# Reading a nanobody interface with a MerR family regulator

The target is a MerR family transcriptional regulator from a Prevotellaceae bacterium, possibly one domain of it: MPVKADKDLKLYYSIGEVAEMFGVNDTLLRFWEREFPQISPKKGARGIRQYTKRDIETVRVVYNLVKVRGLRIEAAREALRNNYNATASATEVVDRLRAIREELVSIREELGSLQ

The starting binder is this nanobody: QVQLVESGGGLVQAGGSLRLSCAVSGRTSSINAMGWFRQAPGKEREFVAGINWRSGSTYVADSAKGRFTISRDNAKNSVYLQMDSLKPEDTALYYCAAGNPYYPGGYSYSVLYYYWGQGTQVTVSS

A model of the two together, with the target as the first chain:
Amino acid sequence: MPVKADKDLKLYYSIGEVAEMFGVNDTLLRFWEREFPQISPKKGARGIRQYTKRDIETVRVVYNLVKVRGLRIEAAREALRNNYNATASATEVVDRLRAIREELVSIREELGSLQ
Amino acid sequence: QVQLVESGGGLVQAGGSLRLSCAVSGRTSSINAMGWFRQAPGKEREFVAGINWRSGSTYVADSAKGRFTISRDNAKNSVYLQMDSLKPEDTALYYCAAGNPYYPGGYSYSVLYYYWGQGTQVTVSS
């Protein structure tokens, strides 16, 4: 159950903050925005991206499909479109089982940055 | 689903120690990390410490380094926060959280934690 009265929950996160969360760079996130319509942060008056919690959850699913499970973009796009909720749940399981134990830094933040 | 129950909070004088516990039940296979967050009255919730559930690697906020230690007991599905050298500014409601912060930089972001306990109050008197 989520915490009540959550004034510390930010409405928006910058692209830099989201990049830090996932160990990737801004360039990769911008690429994912183009390839995955479900990632749709609004740009504020100054053109700065504003990621919501929903955007971050979608990035998490995409990260798992592409970086953890190794799906090509086309297959990841199809998986996300067909069954978002089931895909998100499976993503959590797959990520945990072996990936974190092997992955403390083994996939390298730089791999997520530009490859 | 995962349920988290915190315990061990209380009133302590500055310089004292407390040990918080977080009992984890349900489908723990769905998480790869645990964290402690705290929220003082009128302030935003902040990260205190986190631990990778599988590797045991730990991450501690600068405000708590050297004073707080996070640990786990996988046999009891529990996580602990040992708090030493407590200060009045440590007074807060402390929450245990579970989720999937994928990289060290993600541990401090509460948005990556999906399950939260109800919190246990820590009050440090001067």

The site is largely helical, spanning target E17 to G23 and K53 to V68, along with loop residues near the N-terminus. The nanobody meets it mainly through its CDR3 loop, while framework residues E44 and R45 reach target D8. Numbering is sequential along each chain.

All structures and outcomes here come from computational prediction, and none has been confirmed by experiment. Each variant alters the nanobody and is compared with the baseline, the best design up to that point.

## CDR3 and the neighbouring loops

What happens when P104->S and G106->I are made together in CDR3? P104 has no lasting contact, and G106 only grazes target E20 and M21. The modelled interaction gets weaker. S104 brushes target E20, M21 and G23, and I106 rests against E20, but the nanobody shifts and its R45 loses a backbone hydrogen bond to target D8. The proline, the glycine or both may help shape the loop.

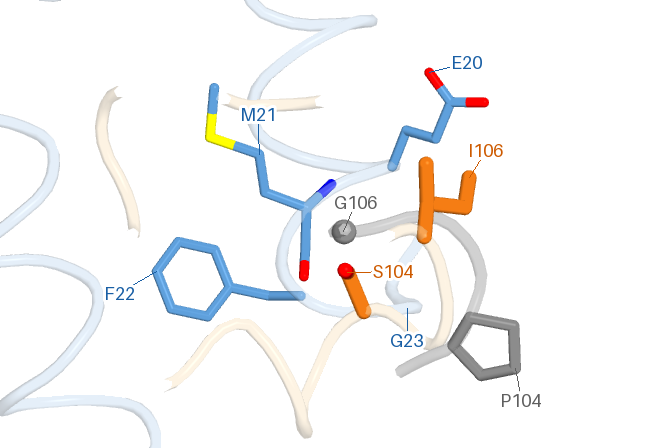
P104->S and G106->I appear near target E20 to G23, with the old binder overlaid on the new pose, old side chains gray, new ones orange and target residues blue. Throughout, dashed lines are the polar contacts of just the one model drawn; the text counts only contacts that most of the models share.

How does G106->P fare alongside Y59->F in CDR2? The glycine lies lightly against target E20 and M21, while Y59 has no regular partner. The result is a large predicted loss, and the nanobody can no longer be placed reliably. Proline may forbid a backbone shape that glycine allows, though its effect cannot be separated from that of Y59->F.

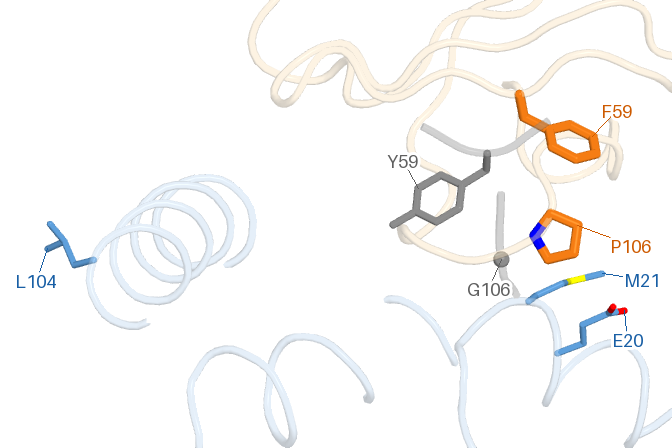
G106->P and Y59->F are shown with target E20, M21 and L104.

What follows from introducing lysines through S30->K in CDR1 and Y102->K in CDR3? S30 makes no consistent contact, whereas Y102 lies against target R60 and Y63. This variant comes out behind in the prediction, with an uncertain binding position. A positive charge near target R60 is a plausible cause, but either replacement could contribute.

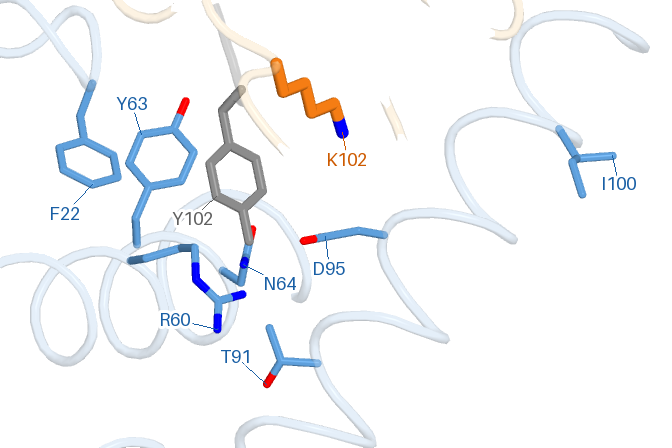
Y102->K is shown with target residues including R60, Y63 and N64.

What does L112->Y do to a CDR3 position that sits against target M21? The nanobody is predicted to bind far more weakly. No dependable arrangement of the complex emerges, so it is only an inference that the larger, more polar ring fits this spot poorly.

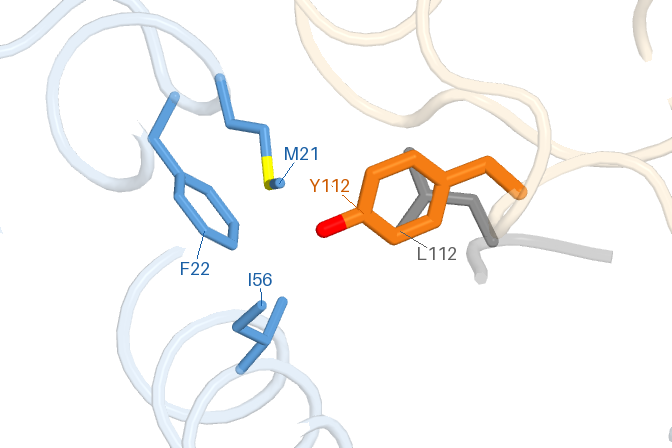
L112->Y appears beside target M21, F22 and I56.

CDR2 residue N52 has no stable contact with the target, so what comes of N52->Y? The replacement is predicted to be deleterious. The nanobody's placement becomes doubtful, and the contacts do not explain why.

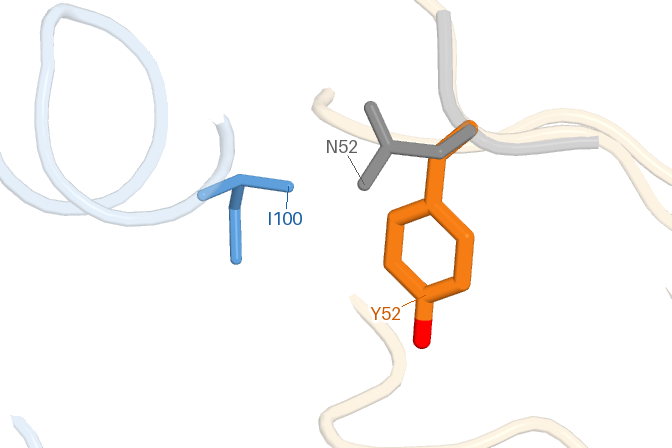
N52->Y is shown with target I100, with the variant overlaid on the earlier pose.

In CDR3, Y103 covers target F22, G23 and Y63, so how does the interface respond to Y103->H? The modelled interaction gets stronger, and this variant becomes the baseline. The nanobody repositions, with H103 still against F22 and G23 but away from Y63. The smaller ring may fit better where the target helix gives way to a loop.

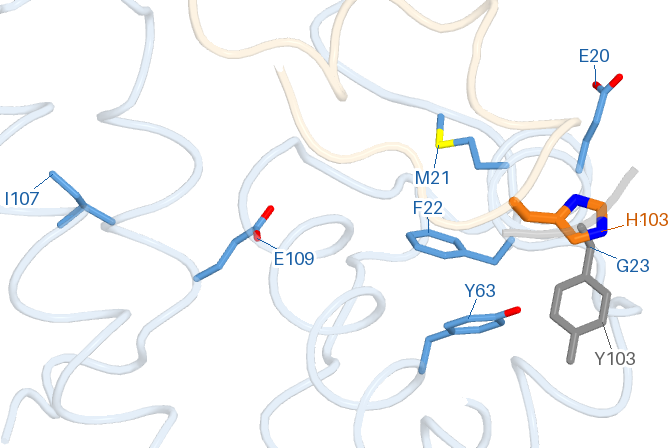
Y103->H is shown with target residues including F22, G23 and Y63.

## Contacts around target E20, M21 and R60

What is the effect of pairing G105->S with Y114->N in CDR3? G105 skims target E20 and M21, and Y114 now donates or accepts hydrogen bonds with target E57 and R60. The pair brings a predicted gain, and both replacements are carried forward.

In the adjusted pose, S105 leans on target E20 and forms a hydrogen bond to its backbone, while N114 only just reaches target K53 and E57. Binder Y102 gains contact with target N64, and binder Y109 leaves target E17. The serine's bond may help, as may reduced bulk at 114, but neither can take sole credit.

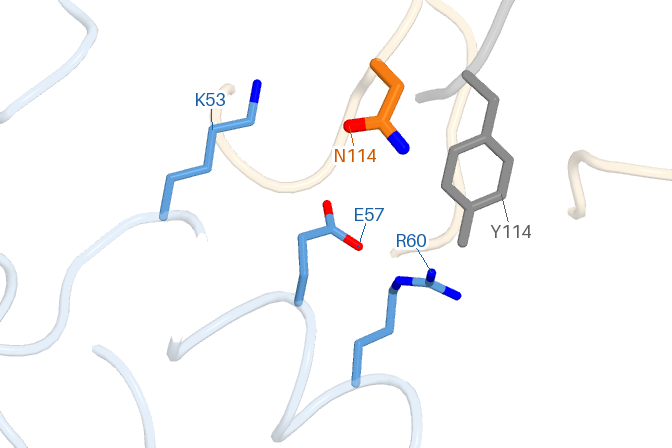
Y114->N appears with target K53, E57 and R60.

How does Y109->Q affect the design, given that this CDR3 tyrosine lies across target E20 and M21 and hydrogen-bonds to E20? The variant is predicted to bind more weakly. Q109 retains only the M21 contact. As the nanobody moves, its Y102 reaches target V68, but its S105 loses the bond to E20. Glutamine probably cannot match tyrosine's broad ring and well-placed hydroxyl.

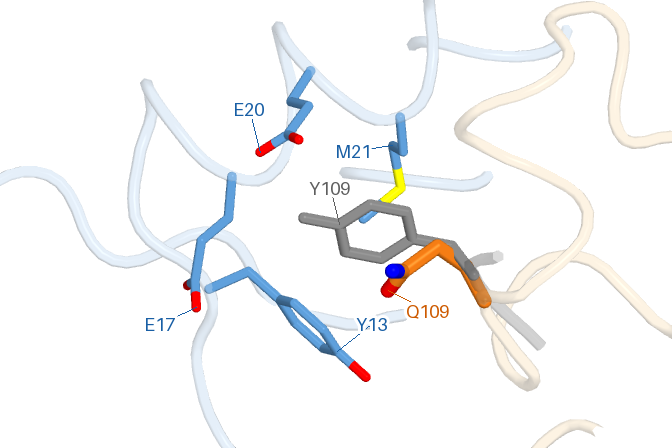
Y109->Q is shown with target Y13, E17, E20 and M21.

What does Y102->K do on its own? In this baseline, Y102 rests on target R60, Y63 and N64 and hydrogen-bonds to N64. The outcome is a predicted loss. K102 lies along target F22, R60 and Y63, and in the altered pose binder N100 parts from R60. The lysine's charge ends up near that of R60, so repulsion may add to the cost of removing the ring.

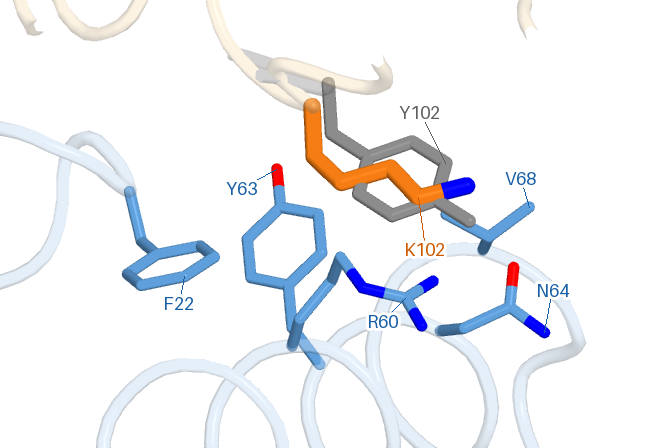
Y102->K appears among target F22, R60, Y63, N64 and V68.

With L112 resting on target M21, what results from L112->V? The variant falls behind in the prediction. Valine still touches M21, but the nanobody resettles: its Y102 trades target N64 for F22, its Y109 regains target E17, and its N100 leaves target R60. Since tyrosine also fares poorly here, leucine's particular size and shape seem to matter.

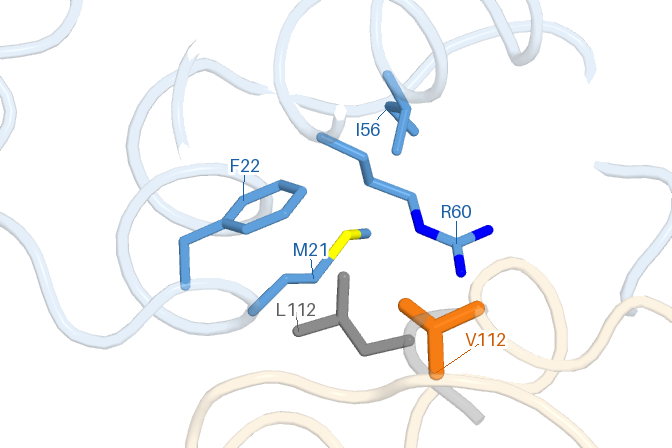
L112->V is shown beside target M21, F22, I56 and R60.

## Along the CDR3 loop

P101 has no persistent target partner, so what does P101->Y change? The modelled interaction weakens. Y101 finds no partner either, although the pose changes. Direct contacts offer no explanation, but proline's rigidity may help position the neighbouring binder residues Y102 and H103.

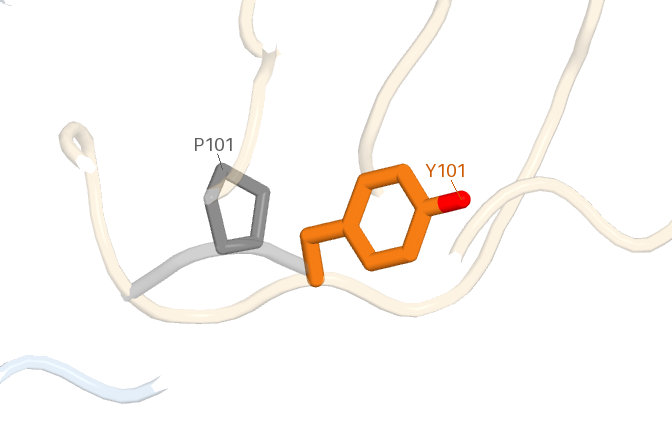
P101->Y is shown with no target residue close enough to draw.

How do N100->Y and G106->L perform together? N100 sits against target R60, and G106 by now shares a backbone-to-backbone hydrogen bond with target M21. The combination is predicted to be strongly deleterious, leaving no trustworthy pose. Either larger side chain could crowd the interface. Every variant that replaces G106 falls behind, which suggests a need for glycine, but each also carries another replacement.

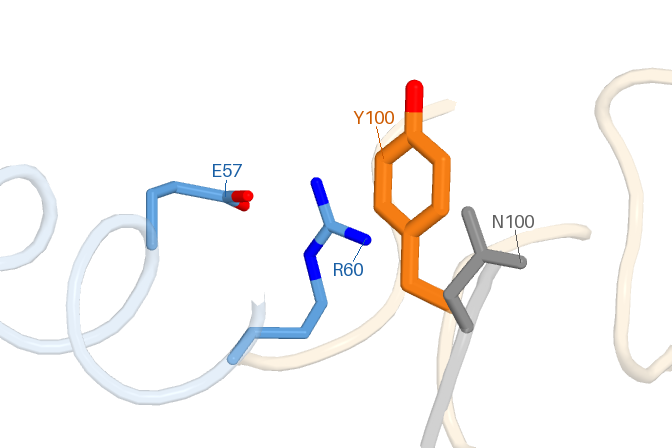
N100->Y appears with target E57 and R60, with the variant overlaid on the earlier pose.

What about H103->L combined with S110->D? H103 contacts target F22 and G23, while S110 has no settled contact. The modelled interaction gets much weaker, and the binding geometry is unresolved. Leucine lacks the flat ring shared by histidine and tyrosine, and aspartate adds charge near acidic parts of the target. Either could be responsible.

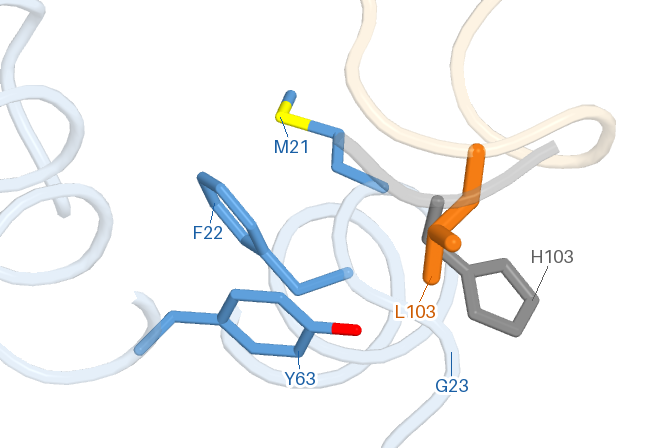
H103->L is shown with target M21, F22, G23 and Y63.

## The target helix from K53 to V68

N114 makes only glancing contact with target K53 and E57, so what happens with N114->D? The nanobody is predicted to bind more tightly, and D114 joins the baseline. It forms a salt bridge with target R60, and as the pose adjusts, binder L112 gains a backbone hydrogen bond to the same arginine.

These gains apparently outweigh several costs. D114 sits near the like-charged target E57, and binder N100 leaves R60. Binder R45 also loses a salt bridge with target D8, and binder S105 loses its bond to target E20.

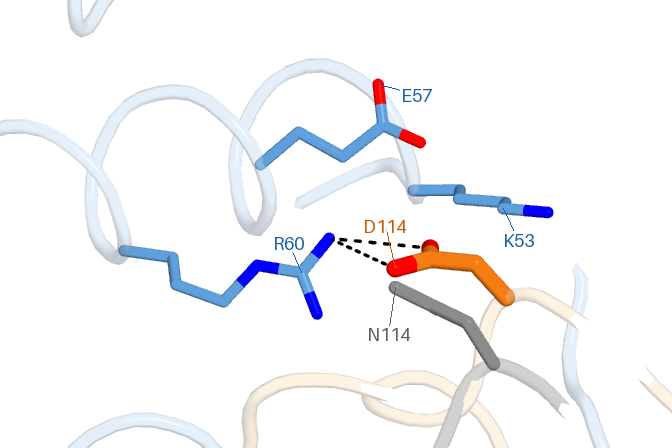
N114->D appears with target K53, E57 and R60.

What is the effect of Y102->T, now that the tyrosine spans target R60, Y63, N64 and V68? This variant comes out behind in the prediction. T102 reaches only Y63. The nanobody shifts, recovering its R45 salt bridge and S105 hydrogen bond but losing the bond from its L112 to target R60. Together with the lysine result, this suggests that a broad aromatic side chain suits this patch.

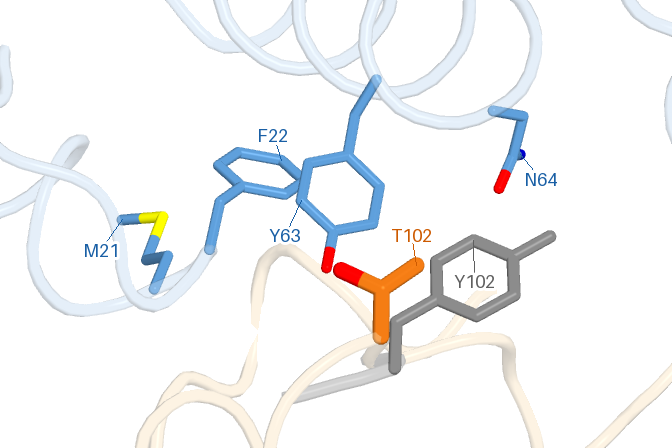
Y102->T is shown with target M21, F22, Y63 and N64, with the old binder overlaid on the new pose.

How does the design respond to S108->T with D114->Q? S108 has no sustained contact, and D114 pairs with target R60 close to target E57. Predicted binding is weaker. T108 remains unengaged, and Q114 merely brushes R60. In the changed pose, binder L112 meets target F22 but loses its bond to R60, and binder Y102 leaves target N64. Removing the salt bridge is the likely cause, consistent with the asparagine comparison, although S108->T may contribute.

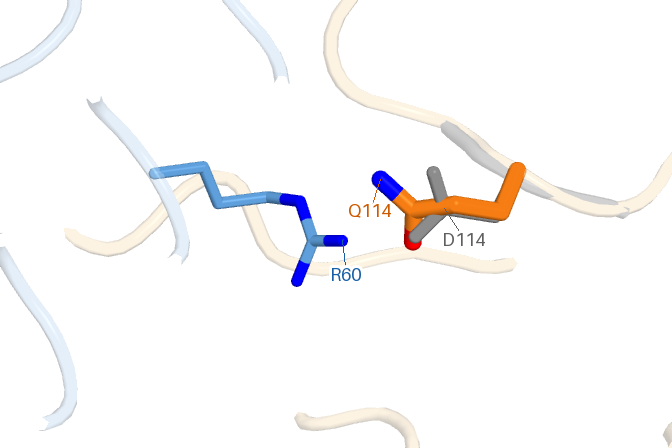
D114->Q appears with target R60, with the old binder overlaid on the new pose.

## The whole interface

The best design carries Y103->H, G105->S and Y114->D, the last reached by way of asparagine. It comes out far ahead of the start in the prediction, and its interface is modelled with confidence.

Its sequence is: QVQLVESGGGLVQAGGSLRLSCAVSGRTSSINAMGWFRQAPGKEREFVAGINWRSGSTYVADSAKGRFTISRDNAKNSVYLQMDSLKPEDTALYYCAAGNPYHPSGYSYSVLYDYWGQGTQVTVSS

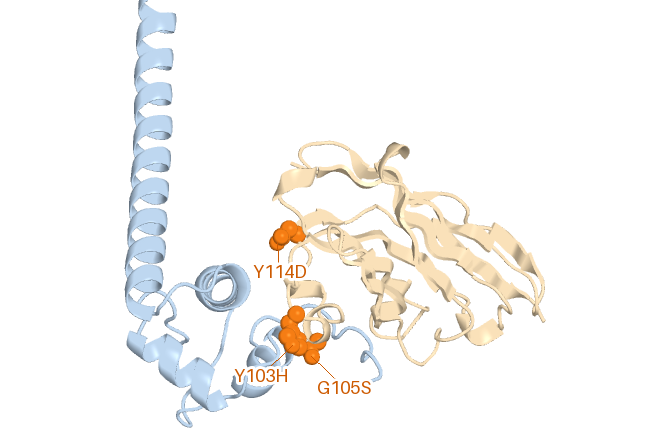
The whole final complex shows the target in pale blue and the binder in pale orange, with side chains that differ from the start as orange spheres.

The predictions favor a CDR3 that engages both helical stretches of the site. Around target R60, they favor a broad aromatic ring at binder position 102 and an aspartate at 114 to pair with the arginine. Around target E20 to G23, they favor the binder's histidine at 103, tyrosine at 109 and leucine at 112. The small binder residues S105 and G106 also lie against this stretch, though neither position is tested alone.

Further modelled support comes from binder V111, nestled among target L9, Y13, M21, K53 and I56. Binder S110 hydrogen-bonds to target D6, and framework E44 and R45 meet target D8.

In the binder, the predictions argue against lysine or threonine at 102, glutamine at 109, and tyrosine or valine at 112. They also favor keeping P101 and N52 over tyrosine, even though neither makes a lasting contact, and suggest caution in replacing P104 or G106, which may set the loop's shape.